The target is the antitoxin HicB from Propionibacteriales.

Target sequence: MSKTMTVKAIRWRGGWELHIDDHHCTQSKTLDQAERQIRDYLYLDDPDTNYDDWTITVIPQIDSYAEAVDARRRTTEAAAAQKEAAAASRAAVRHLRAEGLTMAECATVLGVTRGRVAQLAHG

Starting minibinder sequence: GKLVKVPERQLKMKEIMVKHSRDNPEPYKQLSEVYDKAKAQEFPSEDAAEEQAAKVHDEFNKLMGKQVEKLRAAQ

Every structure here is predicted, and every binding outcome is computed from those structures rather than measured.

## Variant 1

The starting design is the first template, and it receives p.Gln10Leu + p.Asp47Gln. Binder Gln10 touches target Trp12 and hydrogen-bonds to target Glu17, while binder Asp47 forms a salt bridge with target Arg13. The modelled interaction stays about the same. Leu10 rests against Trp12 and Glu17, and Gln47 still touches Arg13. Binder Glu50 takes over the salt bridge, which may cushion the change.

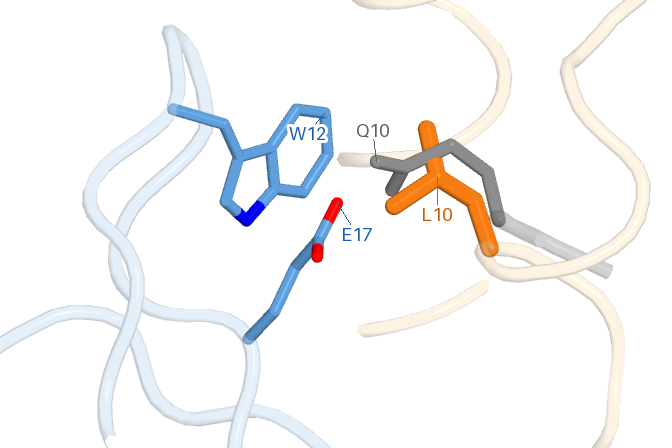
The p.Gln10Leu swap, with the old side chain in gray, the new one in orange, and target Trp12 and Glu17 in blue. Each close-up shows one of several predicted models, with close polar atoms joined by dashes; the discussion ignores those that don't recur across predictions.

## Variant 2

The swaps p.Met64Glu + p.Arg72Glu both fall in the binder's third helix. Met64 lies against target Gln37, Asp40, Tyr41 and Leu44; Arg72 touches target Tyr43 and pairs with target Asp52. The result is a predicted loss. The binder cannot be placed reliably, but added negative charge probably suits neither the partly hydrophobic patch nor the nearby aspartates.

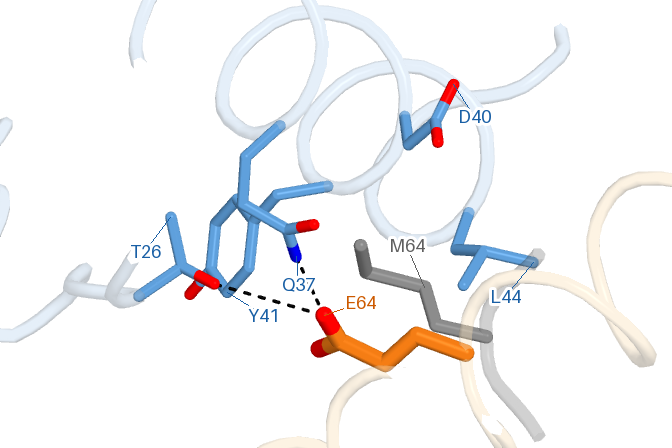
The p.Met64Glu swap with target Thr26, Gln37, Asp40, Tyr41 and Leu44.

## Variant 3

In p.Arg9Asn + p.Asn61His, the outgoing arginine, on the first helix, forms a salt bridge with target Glu17. The outgoing asparagine hydrogen-bonds to target Gln37 and the backbone of target Gln27. The modelled interaction gets weaker, and the new contacts are uncertain. Histidine may be unable to reproduce asparagine's bonding geometry, though neither swap is tested alone.

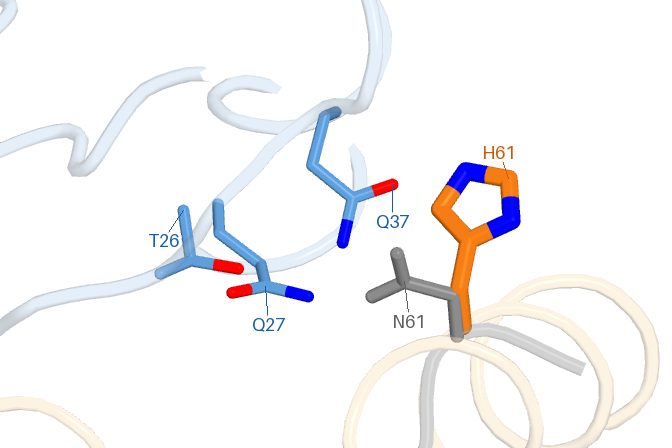
Target Thr26, Gln27 and Gln37 around p.Asn61His.

## Variant 4

The swap p.His20Trp enlarges a first-helix residue that touches target Leu44 and Asp45. Predicted binding is essentially unchanged. Trp20 keeps only Leu44, binder Lys19 settles against Asp45, and binder Asn61 and Gln75 lose their hydrogen bonds to the target backbone. The larger ring appears to offer no net advantage.

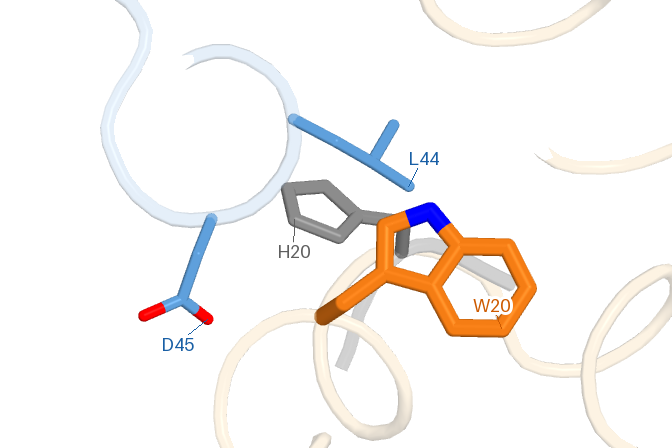
The p.His20Trp swap beside target Leu44 and Asp45.

## Variant 5

With p.Asp58Glu + p.Val68Ala, the third helix changes at a salt bridge to target Lys29 and at a valine contacting target Asp40 and Tyr43. There is no clear predicted gain or loss. Glu58 only grazes Lys29, Ala68 retains Asp40, and binder Met64 slips off target Gln37. Both the salt bridge and valine's extra bulk seem dispensable.

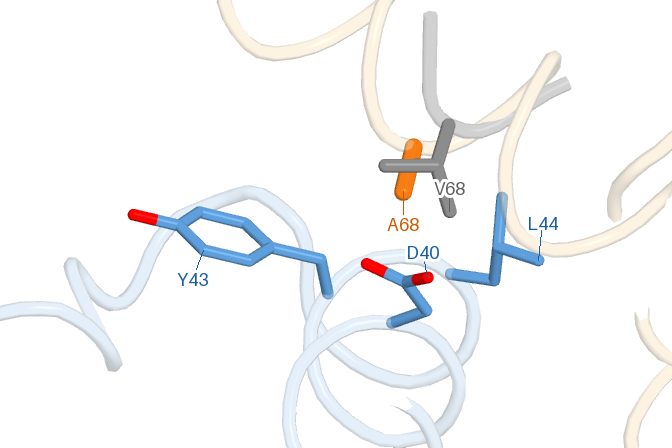
The p.Val68Ala swap with target Asp40, Tyr43 and Leu44.

## Variant 6

The pair p.Val68Tyr + p.Arg72Ile replaces residues that both touch target Tyr43. Val68 also meets target Asp40, and Arg72 pairs with target Asp52. A large predicted loss follows, with no dependable binding geometry. Since alanine is tolerated at position 68, tyrosine may simply be too big, and losing the arginine could add to the cost.

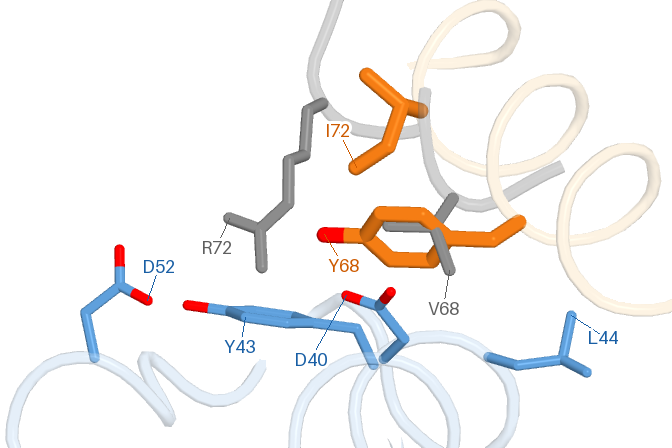
Target Asp40, Tyr43, Leu44 and Asp52 around p.Val68Tyr + p.Arg72Ile.

## Variant 7

Here p.Asp58Trp puts an aromatic ring in place of the acid paired with target Lys29. The modelled interaction holds roughly steady. Trp58 spreads over target Gly14, Gln27, Ser28 and Lys29, and binder Ala54 closes on target Trp12. The added contact brings no evident benefit, suggesting that this position contributes little.

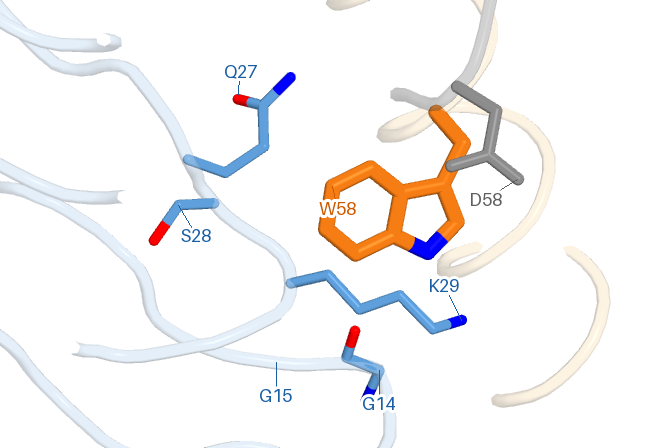
The p.Asp58Trp swap with target Gly14, Gly15, Gln27, Ser28 and Lys29.

## Variant 8

The swap p.His57Tyr alters a third-helix residue that lies against target Trp12 and Gln27, with a backbone hydrogen bond to the latter. Predicted binding hardly moves. Tyr57 touches the same residues without that bond, and binder Gln75 loses its bond to target Pro47. One ring apparently serves about as well as the other.

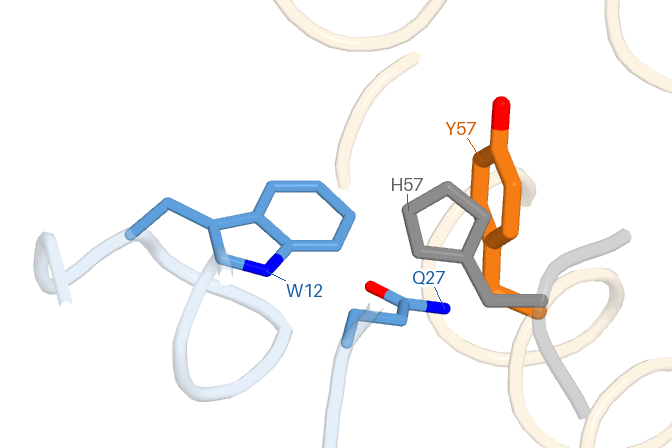
Target Trp12 and Gln27 beside p.His57Tyr.

## Variant 9

In p.Met64Tyr + p.Arg72Ile, the binder gives up the methionine nestled among target Gln37, Asp40, Tyr41 and Leu44, and the arginine reaching target Tyr43 and Asp52. The modelled interaction weakens. No trustworthy placement emerges, so the cause is open: a rigid ring may fit worse than flexible methionine, or the missing arginine may be responsible.

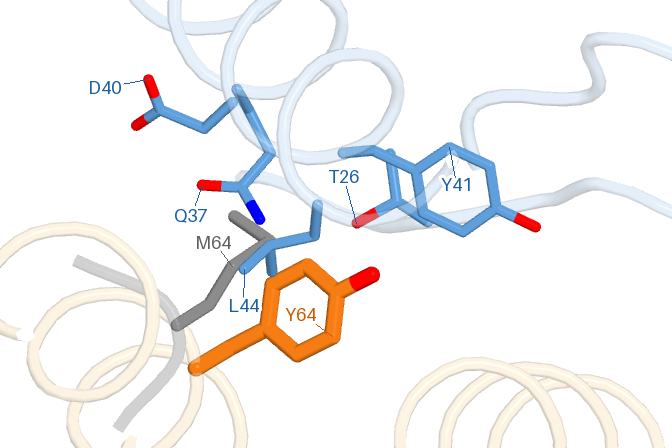
The p.Met64Tyr swap with target Thr26, Gln37, Asp40, Tyr41 and Leu44.

## Variant 10

The swaps p.Gln10Phe + p.Gln75Ile make two polar residues hydrophobic. Gln10 contacts target Trp12 and Glu17; Gln75, at the binder's C-terminus, hydrogen-bonds to target Tyr43 and the backbone of target Pro47. This gives a predicted loss and an uncertain complex. Leucine is tolerated at position 10 in variant 1, so phenylalanine's bulk or the lost terminal bonds are plausible causes.

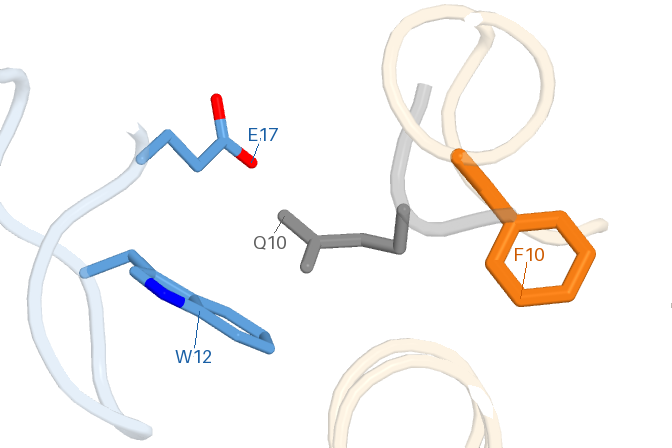
The p.Gln10Phe swap beside target Trp12 and Glu17.

## Variant 11

The pair p.Arg9Leu + p.Asp47Arg replaces the salt-bridge partners of target Glu17 and Arg13, respectively. Modelled strength remains about level. Leu9 touches target His19, Arg47 sits near the like-charged Arg13, and binder Asn61 loses its bond to the target backbone. Binder Glu50 again pairs with Arg13, perhaps offsetting the repulsion.

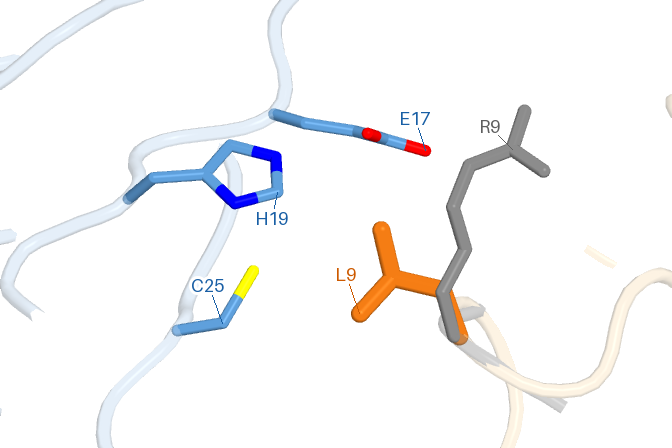
Target Glu17, His19 and Cys25 around p.Arg9Leu.

## Variant 12

With p.Ala54Ser, a third-helix residue that just brushes target Trp12 acquires a hydroxyl. The predicted effect is negligible. Ser54 hydrogen-bonds to target Lys29, while binder Asn61 loses its bond to the backbone of target Gln27, so the changes may cancel.

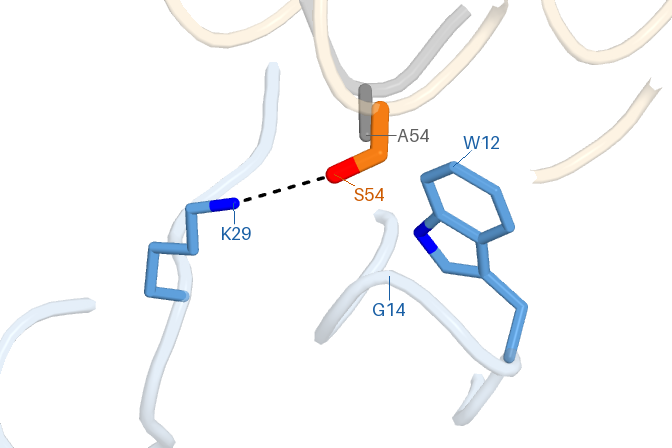
The p.Ala54Ser swap with target Trp12, Gly14 and Lys29.

## Variant 13

The swaps p.Arg9Glu + p.Asp47Gln revisit the residues paired with target Glu17 and Arg13. The modelled interaction gets weaker, and its geometry is unreliable. Gln47 is tolerated in variant 1 and uncharged Leu9 in variant 11, which makes repulsion between binder Glu9 and target Glu17 the likeliest explanation.

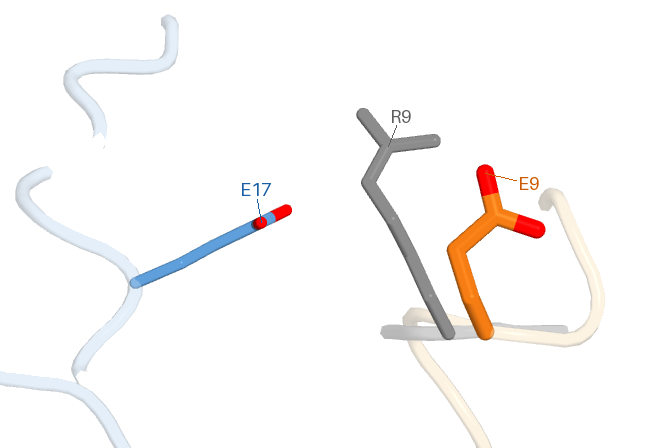
The p.Arg9Glu swap near target Glu17, with the variant laid onto the template's pose.

## Variant 14

The swap p.Met17Gln changes a first-helix residue with no consistent target contact. It brings a large predicted gain, and this variant replaces the starting design as the template. Gln17 touches target Cys25 and hydrogen-bonds to target Gln27. Binder Lys14 and Asn61 also make new contacts with Gln27, and binder His20 reaches target His24, while binder Glu50, Met64 and Gln75 shed some contact. The amide probably suits the polar groups of this target strand, helping the helix settle against it.

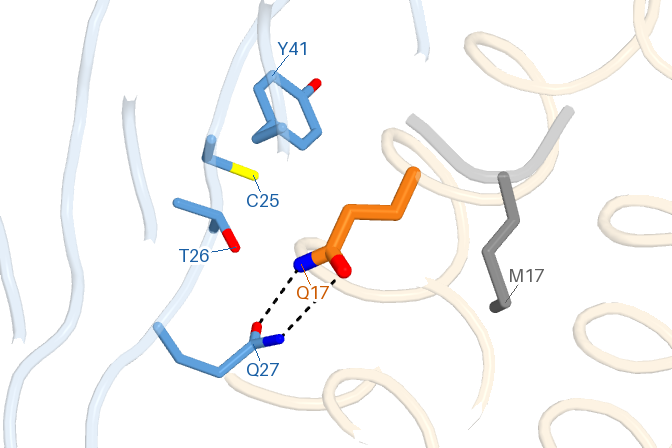
The p.Met17Gln swap with target Cys25, Thr26, Gln27 and Tyr41, the old binder laid onto the new pose.

## Variant 15

The template, now carrying Gln17, receives p.Lys14Phe + p.His57Ala. Both outgoing residues hydrogen-bond to target Gln27, and His57 also leans on it and on target Trp12. The modelled interaction gets stronger, and both swaps carry forward. Phe14 only skims Gln27, while Ala57 still touches Trp12 and Gln27. Binder Glu51 pairs with target Arg13 and binder Val68 reaches target Leu44, though binder His20 leaves target His24. A smaller residue at 57 may allow a closer approach, but neither swap can be credited alone.

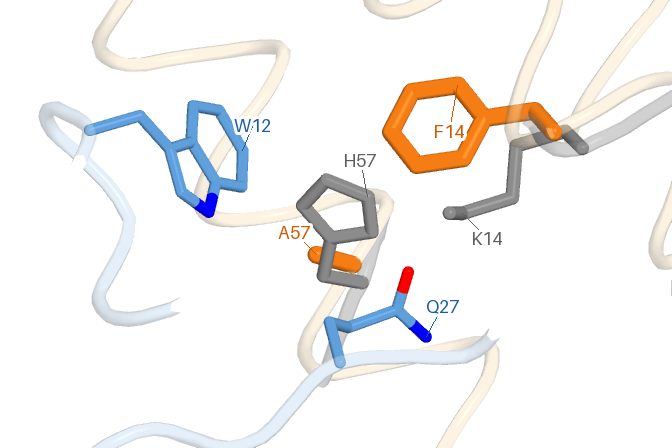
Target Trp12 and Gln27 with p.Lys14Phe + p.His57Ala.

## Variant 16

In p.Pro27Leu + p.Glu50Tyr, the proline in the binder's second helix has no lasting target contact, and the glutamate in its third touches target Arg13. The outcome is a predicted gain, and both swaps join the template. Leu27 meets target Leu44, and Tyr50 lies against target Trp12 and Arg13. Binder Gln17 adds a hydrogen bond to target Thr26, binder Asn61 rests against target Gln37, and the Glu51 salt bridge disappears. Extra hydrophobic contact at either site, or removing proline from a helix, could explain the result.

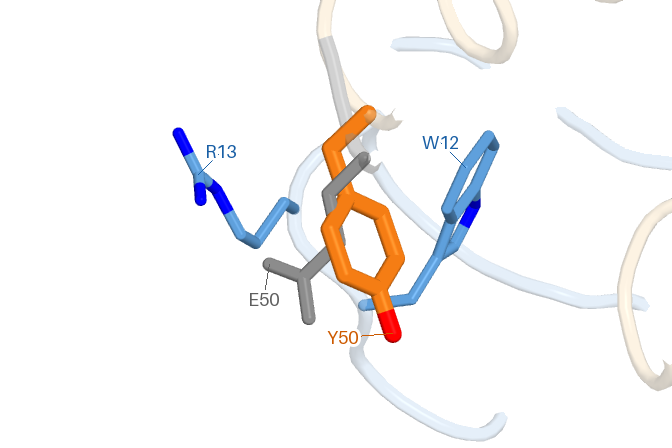
The p.Glu50Tyr swap beside target Trp12 and Arg13.

## What HicB wants from a binder

Variant 16 is the best overall, with a large predicted gain over the start. It carries p.Lys14Phe + p.Met17Gln + p.Pro27Leu + p.Glu50Tyr + p.His57Ala.

Final sequence: GKLVKVPERQLKMFEIQVKHSRDNPELYKQLSEVYDKAKAQEFPSEDAAYEQAAKVADEFNKLMGKQVEKLRAAQ

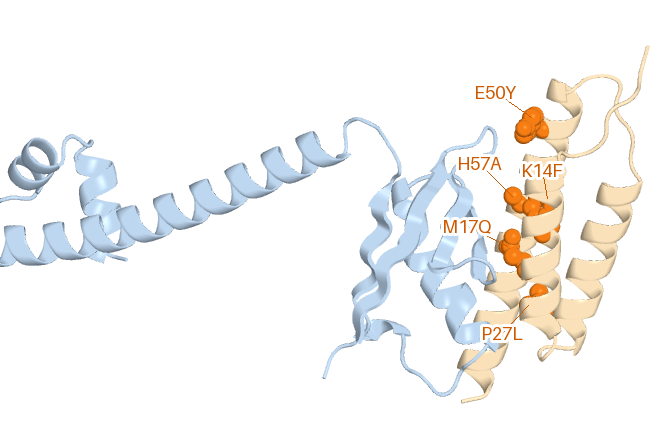
The whole final complex, with the target pale blue, the binder pale orange and side chains that differ from the start as orange spheres.

The predictions favor amide side chains facing the target strand from Cys25 to Gln27. Binder Gln17 is the only swap shown to help by itself, and binder Asn61 bonds to the same strand and to target Gln37.

Elsewhere they favor hydrophobic side chains of suitable size. Binder Tyr50, Ala53 and Ala57 cover target Trp12, while binder Leu27, Met64, Val68 and Leu71 cover the target helix bearing Tyr41, Tyr43 and Leu44. Support for Phe14 with Ala57, and for Leu27 with Tyr50, applies only to the pairs. On the starting design, salt bridges from binder positions 9, 47 and 58 appear replaceable.

The predictions argue against acid at binder position 9, acid or tyrosine at 64, and bulky rings at 10 or 68. They also support keeping binder Asn61, Arg72 and Gln75. Each of these cautions comes from paired swaps, so the share of any single position remains an inference.